Engineer: The target is a bacterial CoA-binding domain-containing protein, with this sequence: MHPEHFLFTGTEGGHMSQSPGQLNSGGDAACELPRGNPPEEQIRRLLGEIRSVAIVGISDKPERDSYRVAAYLQRQGYYILPVNPNVSEVLGEKAYRQLTELPEKPDAVVVFRRPDAVPEIVEQARQVGAKILWLQLGIVNNAAADKARAAGMIVVQNRCIMQDHLRLQTALPDP

The starting nanobody, numbered sequentially rather than by an antibody scheme, is: QVQLQESGGGLVQPGGSLRLSCAASGTISSIPRIGWYRQAPGKERELVASINRRDFANYAESVEGRFTISRDNVKNTLYLQMNSLKPEDTAMYYCRDIRMASWGQGTQVTVSS

A model of the two together, with the target as the first chain:
């Protein structure tokens, strides 16, 4: 059990480590801005409705953003399904090699992988029937997102699910 | 599928202890993660603690160090040991598979101020 509430409150040097990965070619990924993100009120509703979250590209190292985000979500009551072929266990949960090996359908798929890996993840997410695809900070692939939306998924790109949850789900009512 | 029934609530003085029970109608070890929630009057339900099949537990900040969640697979029962109770712990307490949407009747805990 991690000893501190949000070790990350007061953490210096980068609120969220970005993992844009290798943005080689492909129409100058550095210029690719996300299209089609839902309005904030829809994101707030989604965060309140989902219960299970597959986390693709999760690390088992506590200092990595993918671990920190997963730990936050687990503490908030989400059921975490780790997906990474190079990891056997994260946060007390068995890790799986790929989405199609998960023992149950995730409500959401959160992605910590470089943009060129996203098309394969979209196909796997479609096969398992996930409803939401969430690409973390620095991860944008509009062509893959279009395909995911055509398959009926809601797609969020280039946002941190932990930061959105902190802002949208834990806010106290205004006085 | 597996039905869960809360019990063990009651009236207790501040600083006191109480142990809640959650009896399962089926095999509790088949539930990947099960949790205790609470709802105080006029407030939203909140997750208090959860535990997975390998006894990895998580706690809300407000109860960490005071509450302990445990699972007894032989008795098919989930427990919440609540120590150092405070008036703000007064709530209806529910147990639930964290993946499910439905709620049981709950068990009332009242900490007199």
């Amino acid at each position: 059990m991690h000893p501190e509430h949000f070790l990350f409150t007061g953490t210096e040097g980068g609120h969220m480590s970005q993992s844009p990965g290798q943005l080689n070619s492909g129409g100058d990924a550095a210029c690719e801005l996300p299209r089609g993100n839902p309005p904030e009120e829809q994101i707030r509703r989604l965060l309140g409705e989902i219960r299970s979250v597959a986390i693709v590209g999760i690390s088992d190292k506590p200092e990595r953003d993918s671990y920190r985000v997963a730990a936050y979500l687990q503490r908030q009551g989400y059921y975490i399904l780790p997906v990474n072929p190079n990891v056997s266990e994260v946060l007390g949960e068995k890790a799986y090699r790929q989405l199609t090996e998960l023992p149950e359908k995730p409500d959401a798929v959160v992605v910590f992988r470089r943009p060129d890996a996203v098309p394969e993840i979209v196909e796997q997410a479609r096969q398992v029937g996930a409803k939401i695809l969430w690409l973390q900070l620095g991860i944008v692939n509009n062509a893959a997102a279009d395909k995911a939306r055509a398959a009926g998924m809601i797609v969020v790109q280039n946002r941190c699910i932990m930061q959105d949850h902190l802002r949208l789900q834990t806010a106290l009512p205004d006085p | 599928q597996v039905q869960l029934q809360e019990s063990g609530g009651g009236l207790v003085q501040p600083g006191g202890s109480l142990r809640l029970s959650c009896a399962a109608s089926g095999t509790i070890s088949s539930i990947p993660r099960i949790g205790w929630y609470r709802q105080a009057p006029g407030k939203e339900r909140e997750l208090v603690a959860s535990i997975n099949r390998r006894d990895f537990a998580n706690y809300a900040e407000s109860v960490e160090g005071r509450f302990t969640i445990s699972r007894d697979n032989v008795k098919n029962t989930l427990y919440l040991q609540m120590n150092s109770l405070k008036p703000e712990d007064t709530a209806m307490y529910y147990c639930r598979d964290i993946r499910m949407a439905s709620w049981g009747q709950g068990t009332q805990v009242t900490v007199s101020s």

Analyst: Every structure and every effect on binding here comes from computation, not from experiment.

Engineer: The first mutant changes the binder's CDR3, with R to Y at position 96 and M to Q at position 100. Is the predicted effect on affinity enhancing, neutral or detrimental?

Analyst: Strongly detrimental, so the starting design remains our reference. Binder R96 sits near the like-charged target R51, and the backbone of binder M100 hydrogen-bonds to that same arginine. Removing a repulsion sounds helpful, but the mutant has no reliable pose, and neither change can be blamed alone.

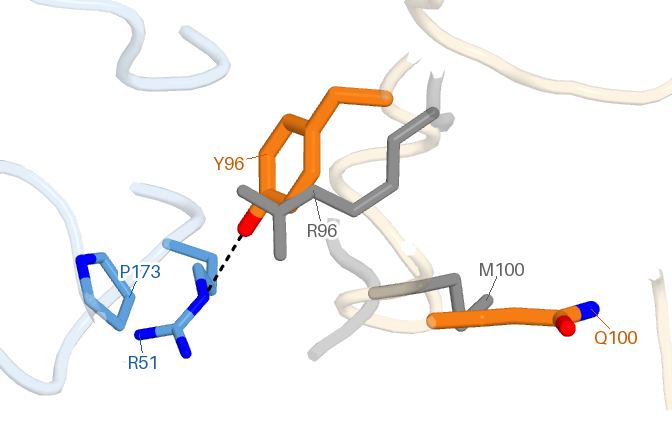
R to Y at position 96 and M to Q at position 100 near target R51 and P173, with old side chains gray, new ones orange and target residues blue. Throughout, dashed lines are the polar contacts of just the one model drawn; the text counts only contacts that most of the models share.

Engineer: Does I to N at position 98, in CDR3, give better predicted affinity than the reference has?

Analyst: No, far poorer. Binder I98 rests against target Y79, and with asparagine the binder cannot be placed with confidence. A polar amide is probably a poor substitute for hydrocarbon against that ring.

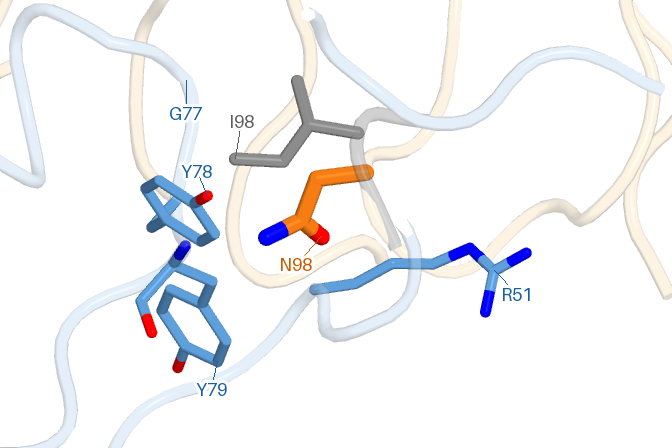
I to N at position 98, with target R51, G77, Y78 and Y79.

Engineer: Is R to I at position 99, also in CDR3, tolerated without loss of affinity?

Analyst: No, a large loss is predicted. Binder R99 both lies against target Y79 and forms a salt bridge with target E104. Isoleucine cannot supply the charge, which may be why no dependable pose emerges.

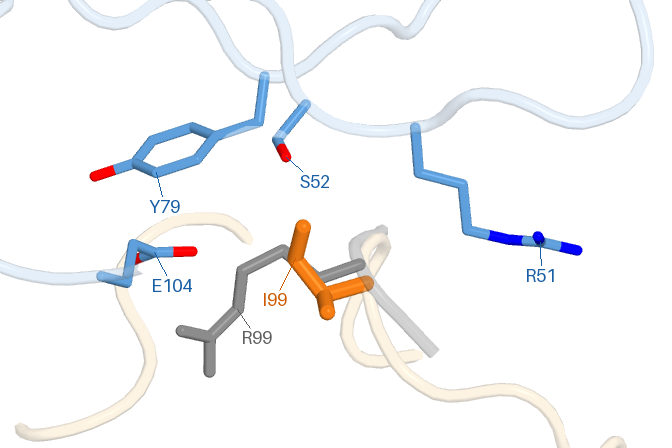
R to I at position 99, laid onto the reference pose, with target R51, S52, Y79 and E104.

Engineer: True or false: with R to L at position 99, the binder is expected to hold less tightly than the reference.

Analyst: True, predicted binding is weaker, though the drop is smaller than with isoleucine. Leucine also cannot pair with target E104. Its placement is uncertain, so the contacts do not explain the difference between the two.

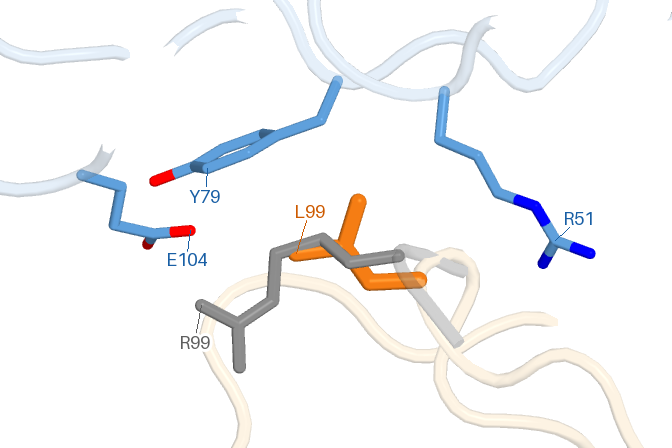
R to L at position 99, with target R51, Y79 and E104.

Engineer: How would you classify F to S at position 56, in CDR2?

Analyst: As very detrimental to predicted affinity. The ring of binder F56 covers L91 and G92 in a target loop. Serine is small and polar, so it presumably gives up that packing, and the mutant finds no convincing pose.

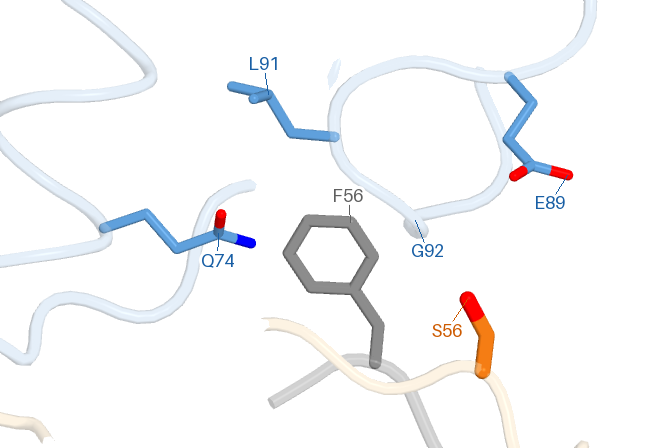
F to S at position 56, with target Q74, E89, L91 and G92.

Engineer: Does F to W at position 56, together with A to Y at position 101 in CDR3, improve affinity?

Analyst: No, modelled affinity is much poorer. In the reference, binder F56 meets target L91 and G92, while binder A101 only grazes target R51. The mutant's arrangement is unresolved. Either larger ring might crowd the interface, but their effects cannot be separated.

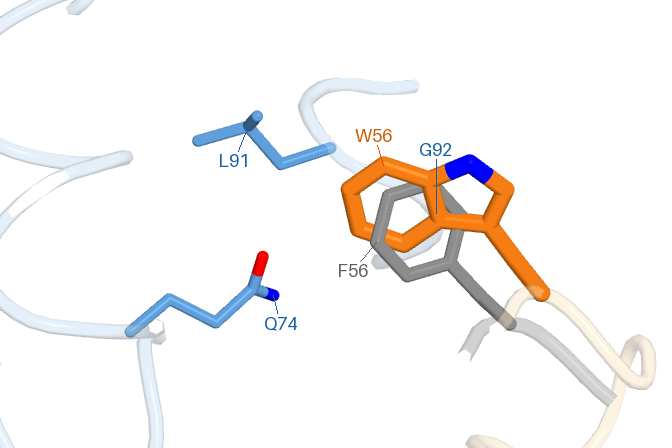
F to W at position 56, with target Q74, L91 and G92.

Engineer: Can the binder take R to G at position 99 without losing affinity?

Analyst: No, computed affinity falls sharply, and no pose is trustworthy. Glycine has no side chain to offer target Y79 or E104. Taken with isoleucine and leucine, this suggests the site wants arginine's combination of reach and positive charge.

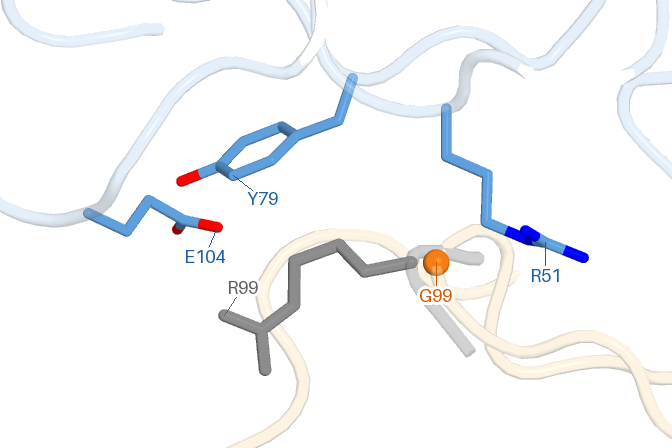
R to G at position 99, with target R51, Y79 and E104.

Engineer: True or false: R to H at position 96 weakens binding.

Analyst: True, as predicted here. Mostly neutral histidine should ease the repulsion with target R51, yet the complex becomes uncertain. The contacts do not explain this; binder R96 may help shape CDR3.

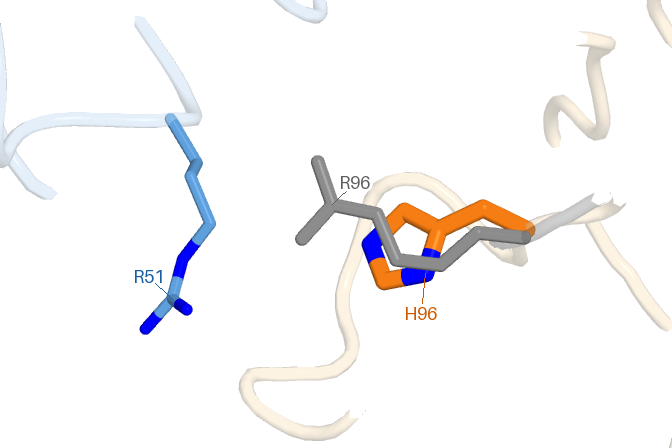
R to H at position 96, with target R51.

Engineer: Is A to N at position 101 enhancing, neutral or detrimental?

Analyst: Enhancing for predicted affinity, and this mutant becomes the reference. Where alanine hardly reaches target R51, asparagine hydrogen-bonds to it. An amide oxygen is a natural acceptor for arginine, which plausibly accounts for the gain.

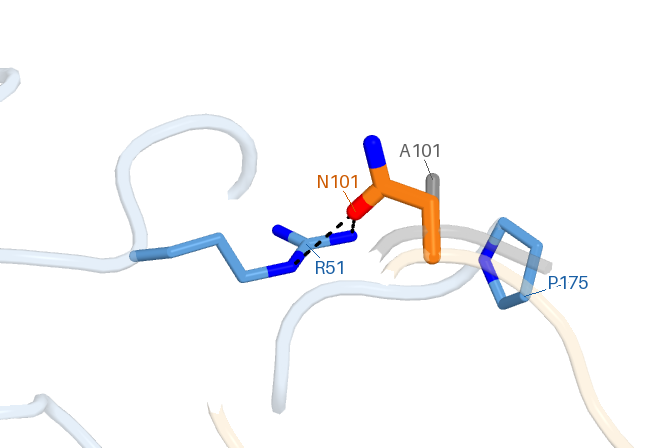
A to N at position 101, with target R51 and P175.

Engineer: Does M to Y at position 100 give better affinity than this new reference has?

Analyst: No, predicted affinity is poorer. Binder M100 now only brushes target R51, and tyrosine makes no consistent contact with the target. So small a difference in contacts leaves the loss largely unexplained.

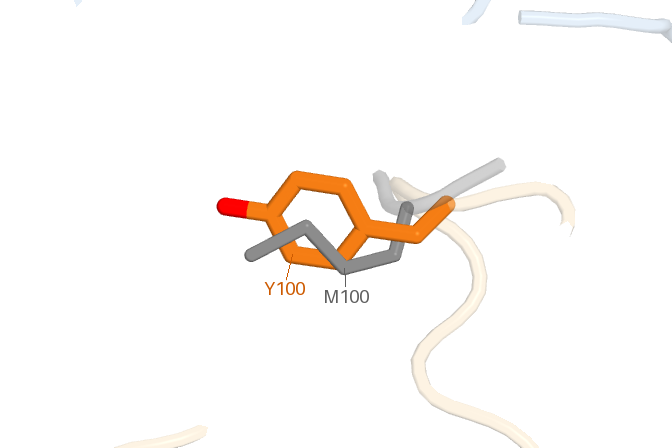
M to Y at position 100, with no target residue near enough to draw.

Engineer: Is S to Y at position 102, at the end of CDR3, tolerated?

Analyst: Yes, with computed affinity about unchanged. Both side chains just skim target P175. Binder W103 gains contact with target D174, to no evident benefit, and the reference keeps its serine.

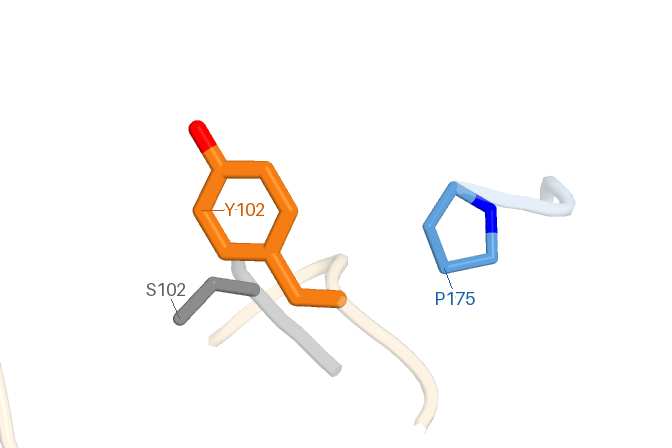
S to Y at position 102, with target P175.

Engineer: True or false: P to G at position 32, in CDR1, loosens binding.

Analyst: True, it is predicted to bind far less tightly. Binder P32 sits against target Y79, and the glycine mutant has no well-defined pose. Losing the ring and freeing the backbone could both contribute.

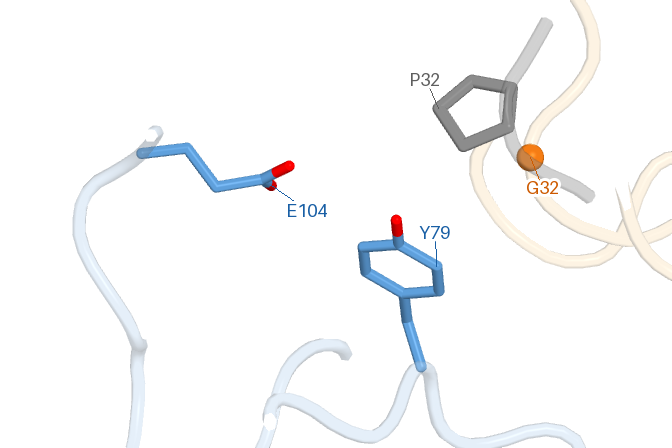
P to G at position 32, with target Y79 and E104.

Engineer: How do you classify N to V at position 58, in CDR2, combined with M to Y at position 100?

Analyst: As enhancing predicted affinity, so both changes enter the reference. Binder N58 hydrogen-bonds to target Q74 and leans on target R75, whereas valine nestles against both helix residues. Position 100 still has only a glancing contact with target R51, while binder N101 gains packing there. Since the tyrosine alone scores as a loss, valine is the likely source of the gain, perhaps by fitting the nonpolar stems of those helix side chains.

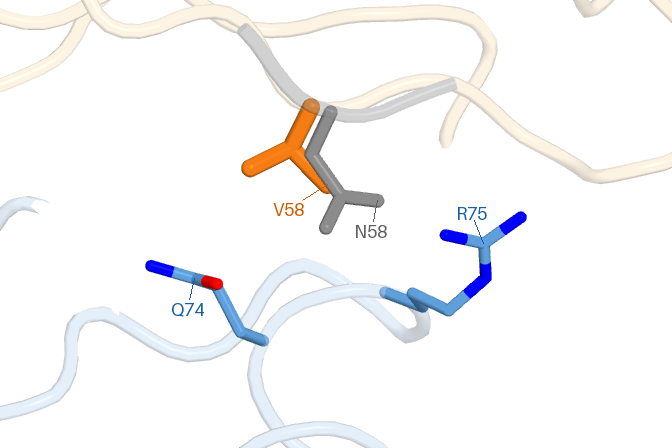
N to V at position 58, with target Q74 and R75.

Engineer: Does I to F at position 98 improve on the reference's affinity?

Analyst: No, it is expected to be far poorer. Isoleucine contacts target Y79, but phenylalanine lies against target G77 instead. Binder L47 loses its contact with that glycine, binder R99 its salt bridge to target E104, and binder N101 its packing with target R51. The ring seems too bulky for this spot.

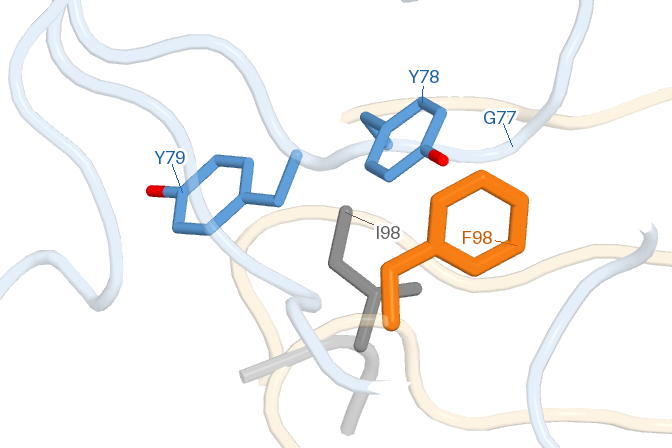
I to F at position 98, with target G77, Y78 and Y79.

Engineer: Is Y to F at position 100 tolerated without loss of affinity?

Analyst: Yes, and predicted affinity even improves, making this the reference. The change removes only a hydroxyl, and either ring scarcely meets target R51, so the contacts offer no explanation.

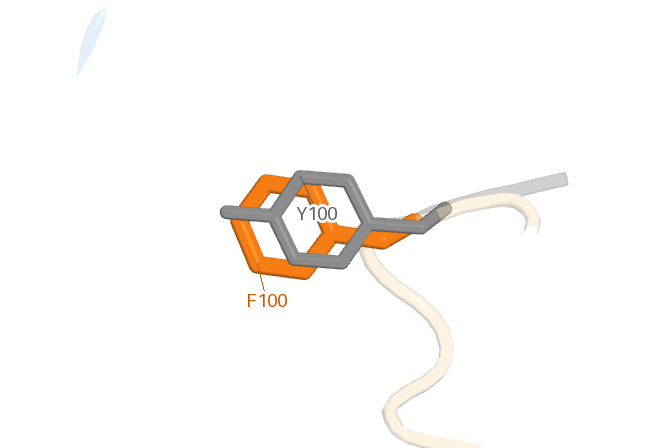
Y to F at position 100, with no target residue near enough to draw.

Engineer: True or false: the mutant with I to R at position 98 binds less tightly than the reference.

Analyst: True, by a large predicted margin. Arginine still rests on target Y79, but binder P32 and R33 lose their hold on that ring, and binder E44 loses target A171. Alongside asparagine and phenylalanine, this points to a need for a compact, nonpolar side chain.

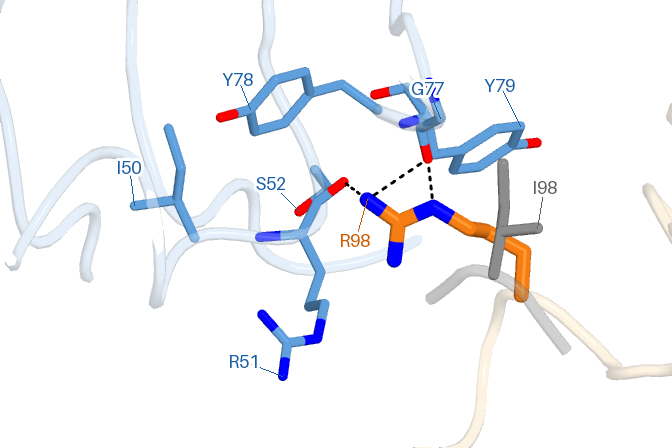
I to R at position 98, with target R51, G77, Y78 and Y79 among the residues drawn.

Engineer: Is R to Y at position 54, in CDR2, enhancing, neutral or detrimental?

Analyst: Detrimental to modelled affinity, so arginine stays. Binder R54 forms a salt bridge with target E89, while tyrosine merely grazes target G92. The lost charge pair is the probable cost.

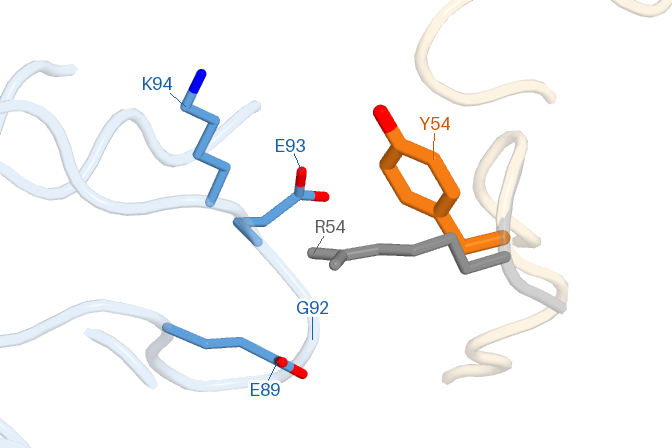
R to Y at position 54, with target E89, G92, E93 and K94.

Engineer: Which design is best overall?

Analyst: The one with N to V at position 58, M to F at position 100 by way of tyrosine, and A to N at position 101. It is predicted to bind far better than the start, with a confidently modelled interface.

Its sequence is: QVQLQESGGGLVQPGGSLRLSCAASGTISSIPRIGWYRQAPGKERELVASINRRDFAVYAESVEGRFTISRDNVKNTLYLQMNSLKPEDTAMYYCRDIRFNSWGQGTQVTVSS

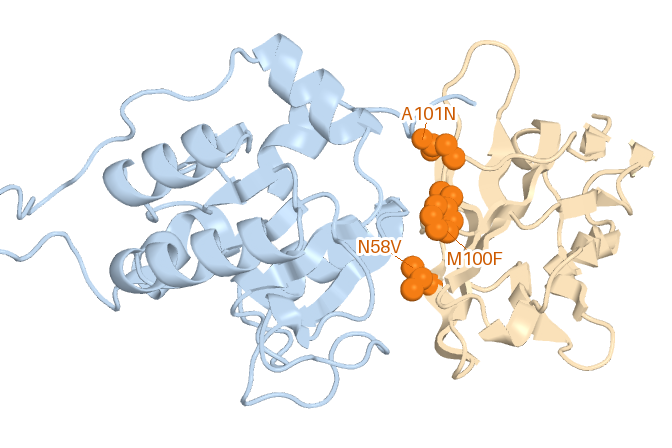
The final complex, with the target pale blue, the binder pale orange and the side chains that differ from the start as orange spheres.

Engineer: What does this target want from a binder?

Analyst: The predictions favor surrounding target Y79 with binder P32, R33, I98 and R99, keeping proline at 32 and a compact hydrophobic side chain at 98. They favor arginines facing the target's glutamates: binder R99 pairs with target E104, and binder R54 with target E89. Binder R33 also pairs with target E93 in the final model, though no mutant tests it.

In CDR2, they favor phenylalanine at 56 over target L91 and G92, and valine at 58 against target Q74 and R75. Near target R51, they favor asparagine at 101 and, for reasons the contacts leave open, phenylalanine at 100.

They argue against uncharged replacements at binder positions 54 and 99, polar or bulky ones at 98, glycine at 32 and serine at 56. They also caution against replacing binder R96 just because it sits near a like charge.